Editing a minibinder against a Chloroflexota DnaJ domain protein

The target is the chaperone DnaJ C-terminal domain-containing protein from a Chloroflexota bacterium.

Target sequence: MLPHPRFAAKGRDLYTPLALVDDQAALGDEVTIQSLTGGQLQLRIPPASQAGKVFRLKGKGLPPLKDGLPGDLYATLEIRIPEPISPALHDLYEGIRKARTS

Starting binder: SEAEERRLANNFAEYMWKLYLERRGLKESESPEEKRRIKARARRAFLGPNGEEFISFVQEVLQ

Modelled complex:
Amino acid sequence: MLPHPRFAAKGRDLYTPLALVDDQAALGDEVTIQSLTGGQLQLRIPPASQAGKVFRLKGKGLPPLKDGLPGDLYATLEIRIPEPISPALHDLYEGIRKARTS
Amino acid sequence: SEAEERRLANNFAEYMWKLYLERRGLKESESPEEKRRIKARARRAFLGPNGEEFISFVQEVLQ
């Protein structure tokens, strides 16, 4: 089970970190974010997404009061490398190193 | 700052209380004890270290 990230609120808007592993950010991926209302939200991560990139999920902040509008959810990308590094991953990272220095 | 974080927590608590009333069709004059309980819990959820309590609390309010 993935840990529940902390949410911060400013008005109706919510802010949460989005932790991805390095390959998800480099290659792109479709990931899920825990919905505040009990479902999951799908988010497409473009290739070469950088740490600090903010994804706006419109209308996914706090729900509106009767005559108001919903807030938005802002997910800020944090990039992690895998831990531990399996032997297979080690070999793949060696390949990445070689490709970068060519 | 600590003061700004406390102000944001209080604003969040007020917003959650209004959602609570709206979802249950309650009037504020009918629920003084619930107001205190809900706002206190909202502030704890806002200031807490992880999202589990935050998510659980918001989901409870929206029921």
């Amino acid at each position: 089970m993935l840990p529940h990230p902390r949410f911060a609120a400013k008005g109706r808007d919510l802010y949460t970190p989005l932790a991805l592993v390095d390959d998800q950010a480099a290659l792109g991926d479709e990931v899920t974010i825990q919905s505040l209302t009990g479902g999951q939200l799908q988010l497409r991560i473009p290739p070469a997404s950088q740490a600090g990139k903010v994804f706006r999920l419109k209308g996914k902040g706090l729900p509106p009061l009767k005559d108001g509008l919903p807030g938005d959810l802002y997910a800020t990308l944090e990039i992690r490398i895998p831990e531990p590094i399996s032997p297979a991953l080690h070999d793949l990272y060696e390949g990445i190193r070689k490709a970068r220095t060519s | 700052s600590e003061a700004e974080e406390r102000r944001l927590a209080n604003n969040f608590a007020e917003y959650m209380w209004k959602l609570y009333l709206e979802r249950r069709g309650l009037k504020e004059s009918e629920s003084p004890e619930e107001k205190r309980r809900i706002k206190a819990r909202a502030r704890r959820a806002f200031l807490g270290p992880n999202g589990e309590e935050f998510i659980s609390f918001v989901q409870e309010v929206l029921q």

Every structure and outcome described here is a computational prediction, not a measurement.

Step 1 makes three edits in the binder's third helix: F to E at position 54, V to Y at 58 and L to R at 62. F54 sits against the target's F7, L14 and L36, V58 grazes its L36, and the binder's L62 rests on its P63. The set is predicted to be strongly deleterious, and no reliable complex emerges. Charges probably suit this greasy surface poorly, though no single edit can be blamed.

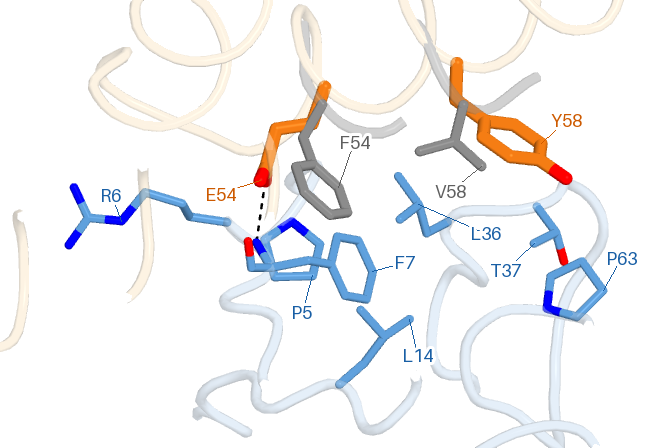
F to E at 54 and V to Y at 58 near target F7, L14, L36 and P63, with old side chains gray, new ones orange and target residues blue. Here and below, any dashes link polar atoms that lie close in one sampled model; the description keeps to bonds found in a majority of the models.

Step 2 tries E to Q at position 52, F to K at 54 and Q to M at 59. E52 lies on the target's H4, F54 covers the same hydrophobic patch, and Q59 packs against target L36 and hydrogen bonds to its backbone. These edits are expected to reduce affinity sharply, leaving the binding mode unresolved. Lysine may be costly to bury, and methionine cannot replace the glutamine's hydrogen bond.

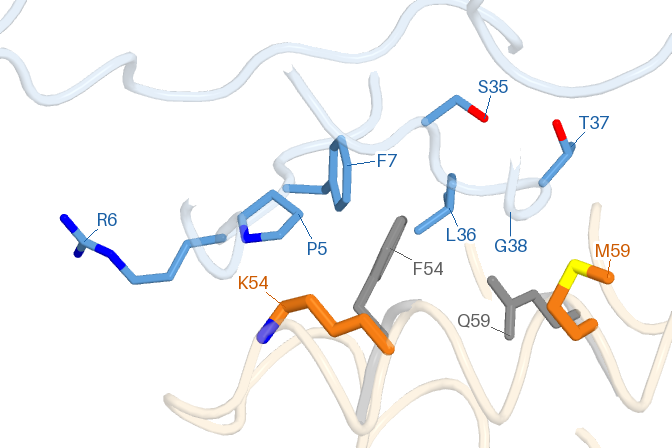
F to K at 54 and Q to M at 59 near target F7, S35, L36 and T37.

Step 3 is G to S at position 48, in the loop before the third helix, where the glycine backbone hydrogen bonds to target R6. The edit is predicted to be beneficial and is carried forward. S48 only brushes R6, while binder I55 gains contact with target L36. Serine may stiffen the loop and help seat the helix, but the local contacts do not explain the gain.

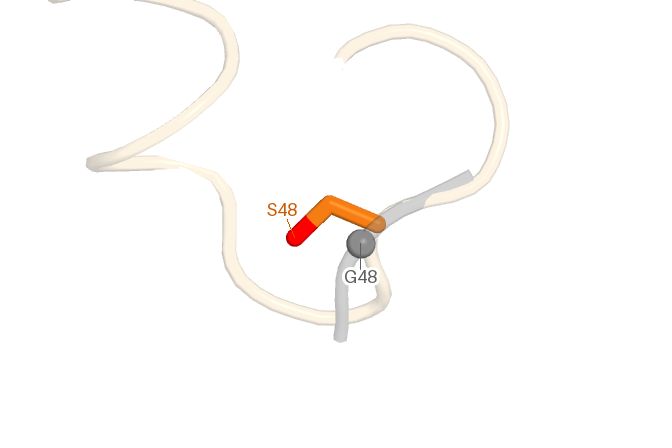
G to S at 48, with no target residue near enough to draw.

Step 4 edits the first helix: E to Q at position 5, K to I at 18 and E to M at 22. E5 forms a salt bridge with target R6, K18 lies on target L65, and E22 touches L65 and K66 and hydrogen bonds to the K66 backbone. Against the best design so far, this is predicted to be highly deleterious. Q5 still hydrogen bonds to R6, and I18 and M22 touch L65, but the K66 contacts vanish, as does binder Y15's bond to the L65 backbone. Extra hydrophobicity seems a poor trade for these polar links.

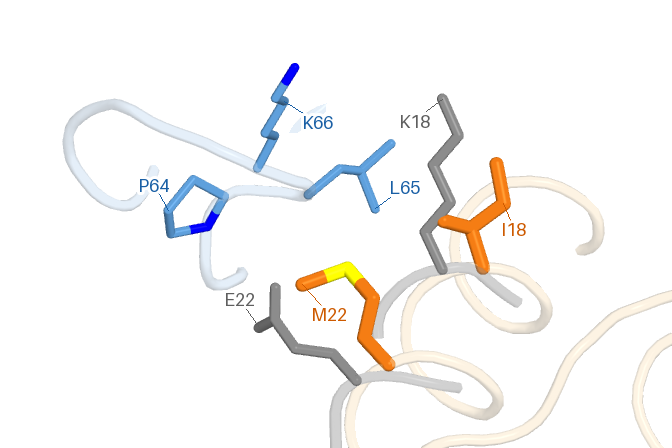
E to M at 22 and K to I at 18 beside target P64, L65 and K66.

Step 5 combines Y to L at position 15, K to T at 18 and Q to N at 59. Y15 packs against the target's R12, L62 and L65 and hydrogen bonds to the backbone of its P63 and L65. K18 also touches L65, and Q59 bonds to the target's L36 backbone. A large loss of affinity is expected, with no dependable pose. Leucine lacks the tyrosine's hydroxyl, and asparagine may be too short to stand in for glutamine.

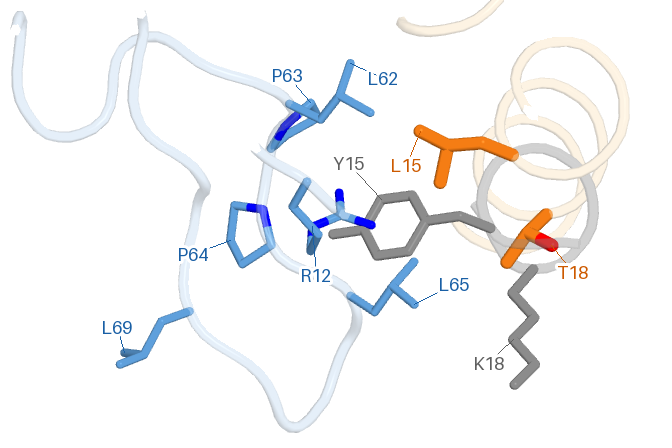
Y to L at 15 and K to T at 18 near target R12, L62, P63 and L65.

Step 6 takes E to Q at position 52 by itself, altering the residue that lies on target H4. The edit is predicted to be strongly deleterious, and the binder cannot be placed with confidence. The charge may matter near the target's H4 and R6, but one packing contact hardly explains so large an effect. This edit could also account for step 2.

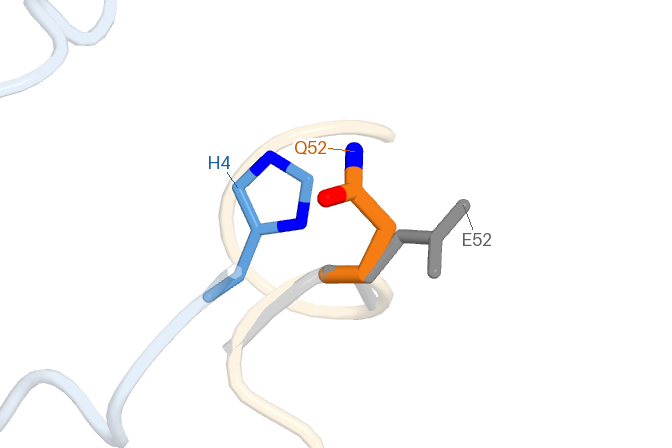
E to Q at 52 beside target H4, with the variant laid onto the earlier design's pose.

Step 7 brings E to R at position 2, K to L at 18 and E to K at 60. Of the old residues, only K18 has a steady target contact, with L65. The result is predicted to be neutral, and the edits are not kept. L18 still touches L65, while R2 and K60 engage nothing consistently. Position 18 apparently needs only some carbon chain to rest there.

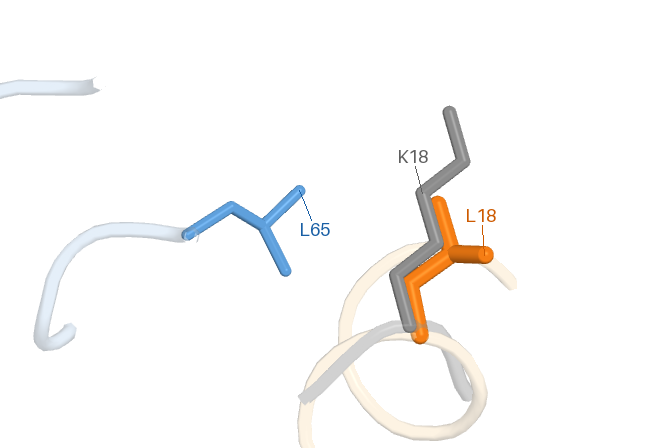
K to L at 18 beside target L65.

Step 8 tests F to Y at position 54, I to V at 55 and L to W at 62. F54 meets the target's F7, L14 and L36, I55 its F7 and L36, and binder L62 its P63. The trio is expected to reduce affinity greatly and yields no trustworthy complex. An added hydroxyl, a lost methyl group or a bulky indole could each spoil a close fit.

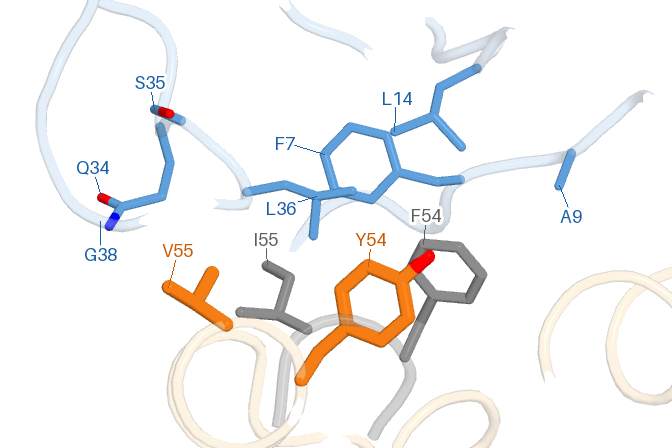
F to Y at 54 and I to V at 55 near target F7, L14, Q34 and L36.

Step 9 is Y to R at position 15, replacing the ring that lies among target R12, L62 and L65 and bonds to the backbone of that loop. This is predicted to be deleterious. The binder adopts a different pose, in which R15 merely grazes target T37. Tyrosine's flat ring and hydroxyl probably fix the orientation, and arginine may also be repelled by the target's R12.

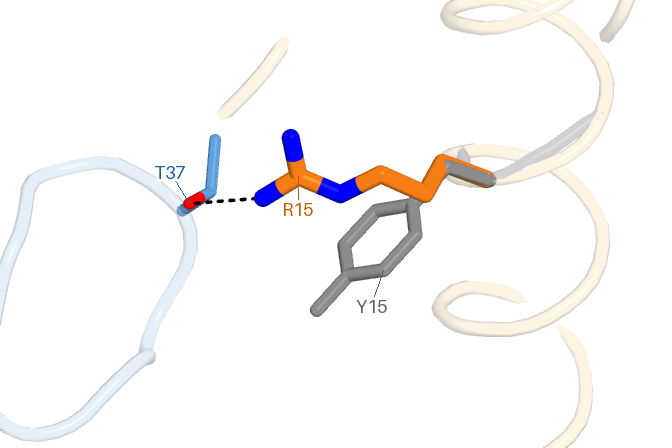
Y to R at 15 near target T37, with the old binder laid onto the new pose.

Step 10 makes K to E at position 18, F to L at 46 and G to P at 51. K18 rests on target L65, F46 in the second helix touches target A9, and G51 skims the target's H4 through F7. Together they are expected to enhance affinity, and all three are kept. E18 stays on L65, L46 meets target F7 and A8, and P51 packs against R6 and F7. Binder S48 gains a backbone-to-backbone hydrogen bond with R6, P49 reaches target P3, and Q59 bonds to the target's S35 backbone, while E5's salt bridge and E52's contact with H4 disappear. Proline suits the start of a helix and may steady this region, though the credit cannot be divided.

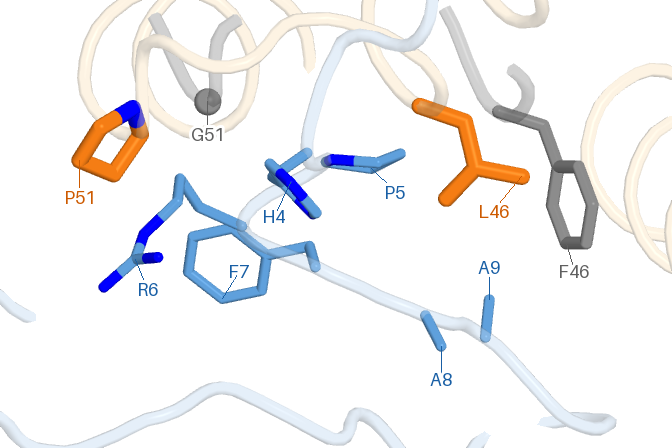
F to L at 46 and G to P at 51 along target H4 through A9.

Step 11 is I to E at position 55, where the isoleucine now lies against target F7 and Q34. A steep drop in affinity is expected. E55 hydrogen bonds to target H4 and touches L36, but binder P51 leaves F7, and S48 and Y15 lose their bonds to the target's R6 and L65. The new hydrogen bond probably cannot repay putting a charge on the hydrophobic patch.

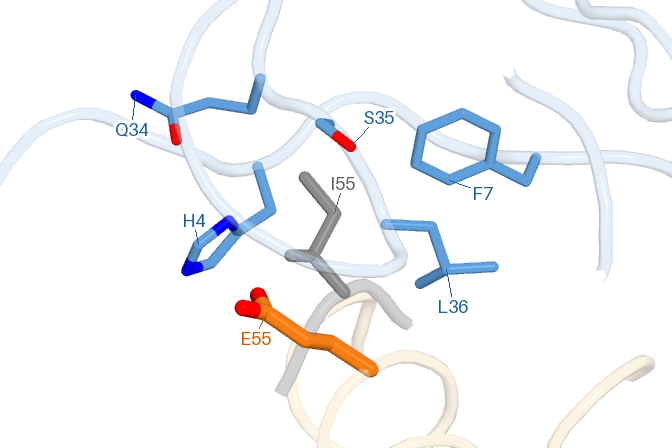
I to E at 55 among target H4, F7, Q34 and L36.

Step 12 tries V in place of a ring, F to V at position 12, where F12 touches the target's A9 and L62. The edit is predicted to be neutral and is set aside. V12 retains only target L62. Binder F54 now reaches that leucine too, and Y15 and V58 pack on target P63, while M16 and L46 lose contact with target L62 and A8, respectively. The gains and losses seem to cancel.

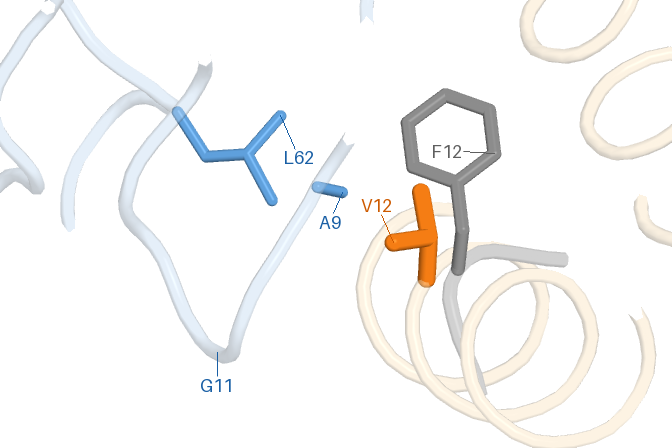
F to V at 12 near target A9, G11 and L62.

Step 13 joins R to K at position 7 and L to A at 8 with F to V at 12. R7 has no steady partner, L8 brushes target A9 and K10, and F12 touches target A9 and L62. This combination is predicted to be beneficial and becomes the best design so far. K7 stays free, binder A8 grazes A9, and the repacking of step 12 recurs, with Q59 also leaving target L36. Since V12 alone is neutral, the gain seems to need one or both of the other edits, although the contacts do not show why.

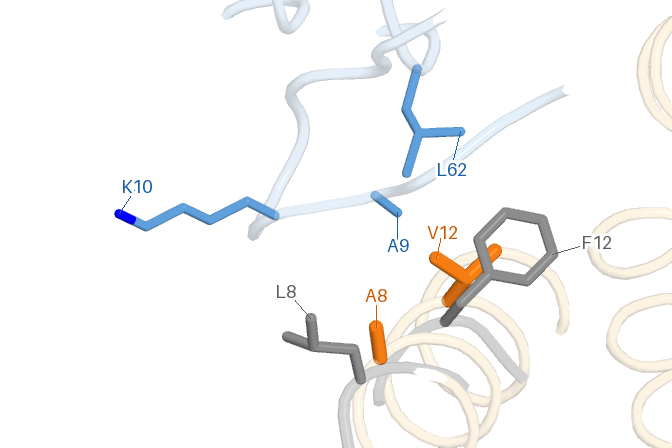
F to V at 12 and L to A at 8 near target A9, K10 and L62.

Step 14 is I to L at position 55, whose side chain packs against target F7, Q34 and L36. The swap is expected to reduce affinity. L55 touches the same residues, but neighboring F54 loses target L14. Shape evidently matters along with hydrophobicity, and leucine's different branching may nudge the ring out of place.

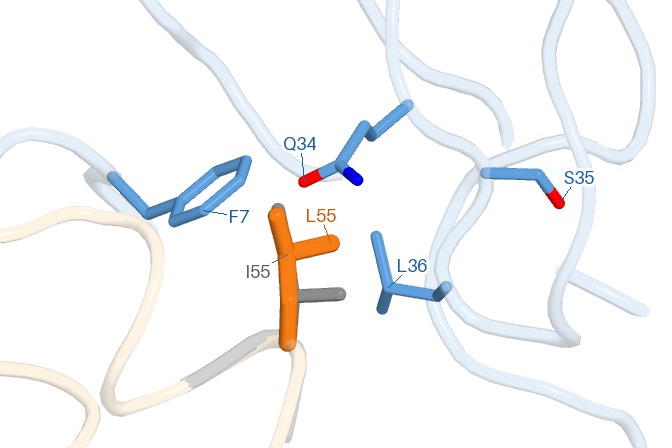
I to L at 55 against target F7, Q34, S35 and L36.

Step 15 applies L to M at position 19, E to Q at 22 and L to N at 46. L19 lies on target P63 and L65, E22 holds L65 and K66, and L46 touches target F7. The prediction is strongly deleterious. M19 keeps its partners, Q22 keeps the backbone bond but no longer packs on K66, and N46 trades F7 for packing and a backbone bond at target A9. Binder V12 regains A9 and M16 the target's L62, but Y15 and V58 stop packing on P63, and Q59 leaves target T37. Losing the acid near K66 or the hydrophobic cover on F7 could be responsible.

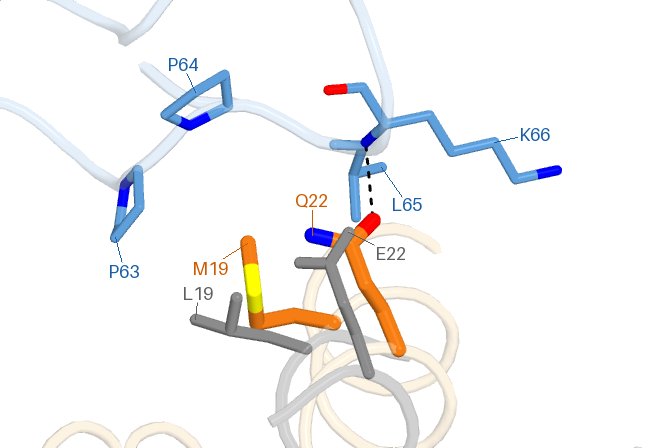
E to Q at 22 and L to M at 19 beside target P63 through K66.

Step 16 is S to E at position 48, whose backbone pairs with that of target R6. The edit is predicted to be deleterious. E48 makes only a glancing contact with R6 and forms no salt bridge. Binder P51 gains target H4, but I55 loses F7 and Q59 loses T37. This position probably serves loop geometry more than charge pairing.

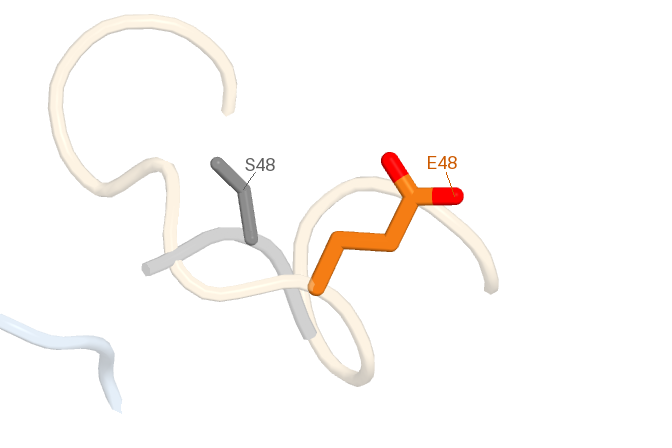
S to E at 48, with no target residue within drawing range.

Step 17 combines E to L at position 5, Y to R at 15 and P to S at 51. E5 now rests on target P5, Y15 grips target R12 and the L62 to L65 loop, and P51 lies on target R6 and F7. Affinity is expected to fall sharply, and no convincing pose is found. Arginine at 15 is unfavorable alone in step 9, and removing the proline may add to the damage.

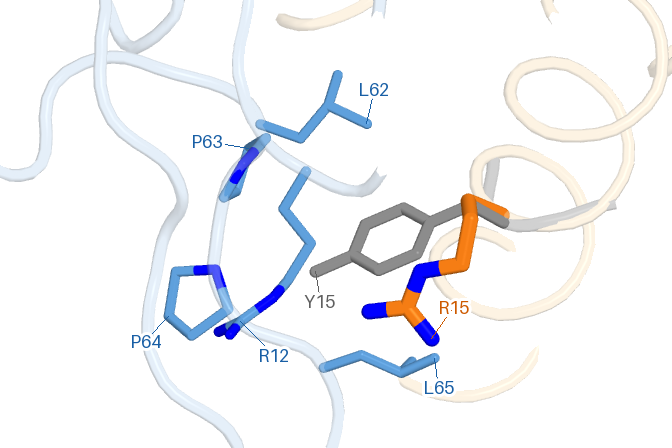
Y to R at 15 near target R12, L62, P63 and L65, with the variant laid onto the earlier design's pose.

Step 18 makes E to V at position 5, S to D at 48 and Q to V at 59. E5 touches target P5, S48 bonds to target R6, and Q59 bonds to the target's S35 backbone while lying on T37. The set is predicted to be highly deleterious, leaving the binder's placement uncertain. Valine's side chain cannot hydrogen bond, and an acid at 48 may again disturb the loop.

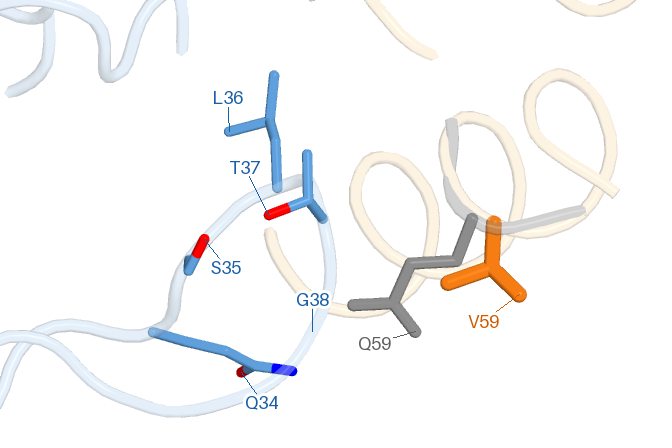
Q to V at 59 near target Q34 through G38, with the variant laid onto the earlier design's pose.

Step 19 tries E to K at position 5, E to M at 22 and F to H at 54. E5 touches target P5, E22 holds target L65 and K66, and F54 contacts the target's F7, L14, L36 and L62. The edits are expected to reduce affinity greatly, with no reliable complex. Histidine is probably too polar for that patch, and removing acids may hurt near the target's basic residues.

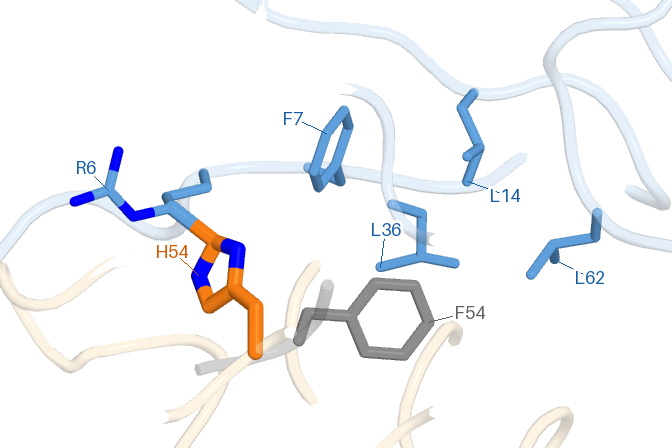
F to H at 54 among target F7, L14, L36 and L62.

The best design overall comes from step 13, carrying its edits and those of steps 3 and 10. It has a confidently modelled interface and is predicted to bind far better than the starting binder.

Final binder: SEAEERKAANNVAEYMWELYLERRGLKESESPEEKRRIKARARRALLSPNPEEFISFVQEVLQ

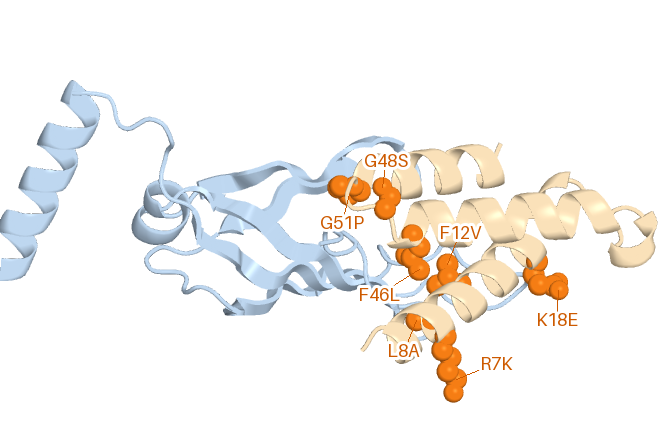
The final complex, with the target pale blue, the binder pale orange and side chains that differ from the start as orange spheres.

The predictions favor well-fitted hydrophobic side chains on the target's F7, L14, L36 and L62: phenylalanine at binder position 54 and isoleucine at 55, flanked by L46 and V58. Along the target's P63 to K66, they favor tyrosine at 15 for both packing and backbone hydrogen bonds, supported by L19 and a glutamate at 22. Near target R6, they favor a small serine at 48 and, as part of a group of edits, proline at 51, while Q59 supplies a hydrogen bond to the target's S35 backbone. Positions 12 and 18 appear more forgiving.

The edits to avoid, by these predictions, are glutamate or even leucine at 55, arginine at 15, glutamate at 48 and neutralizing E52, though that last result is unexplained and precedes the loss of its H4 contact. Every replacement of F54, E22 or Q59 also fares badly, but always alongside other edits, so the case for each is less direct.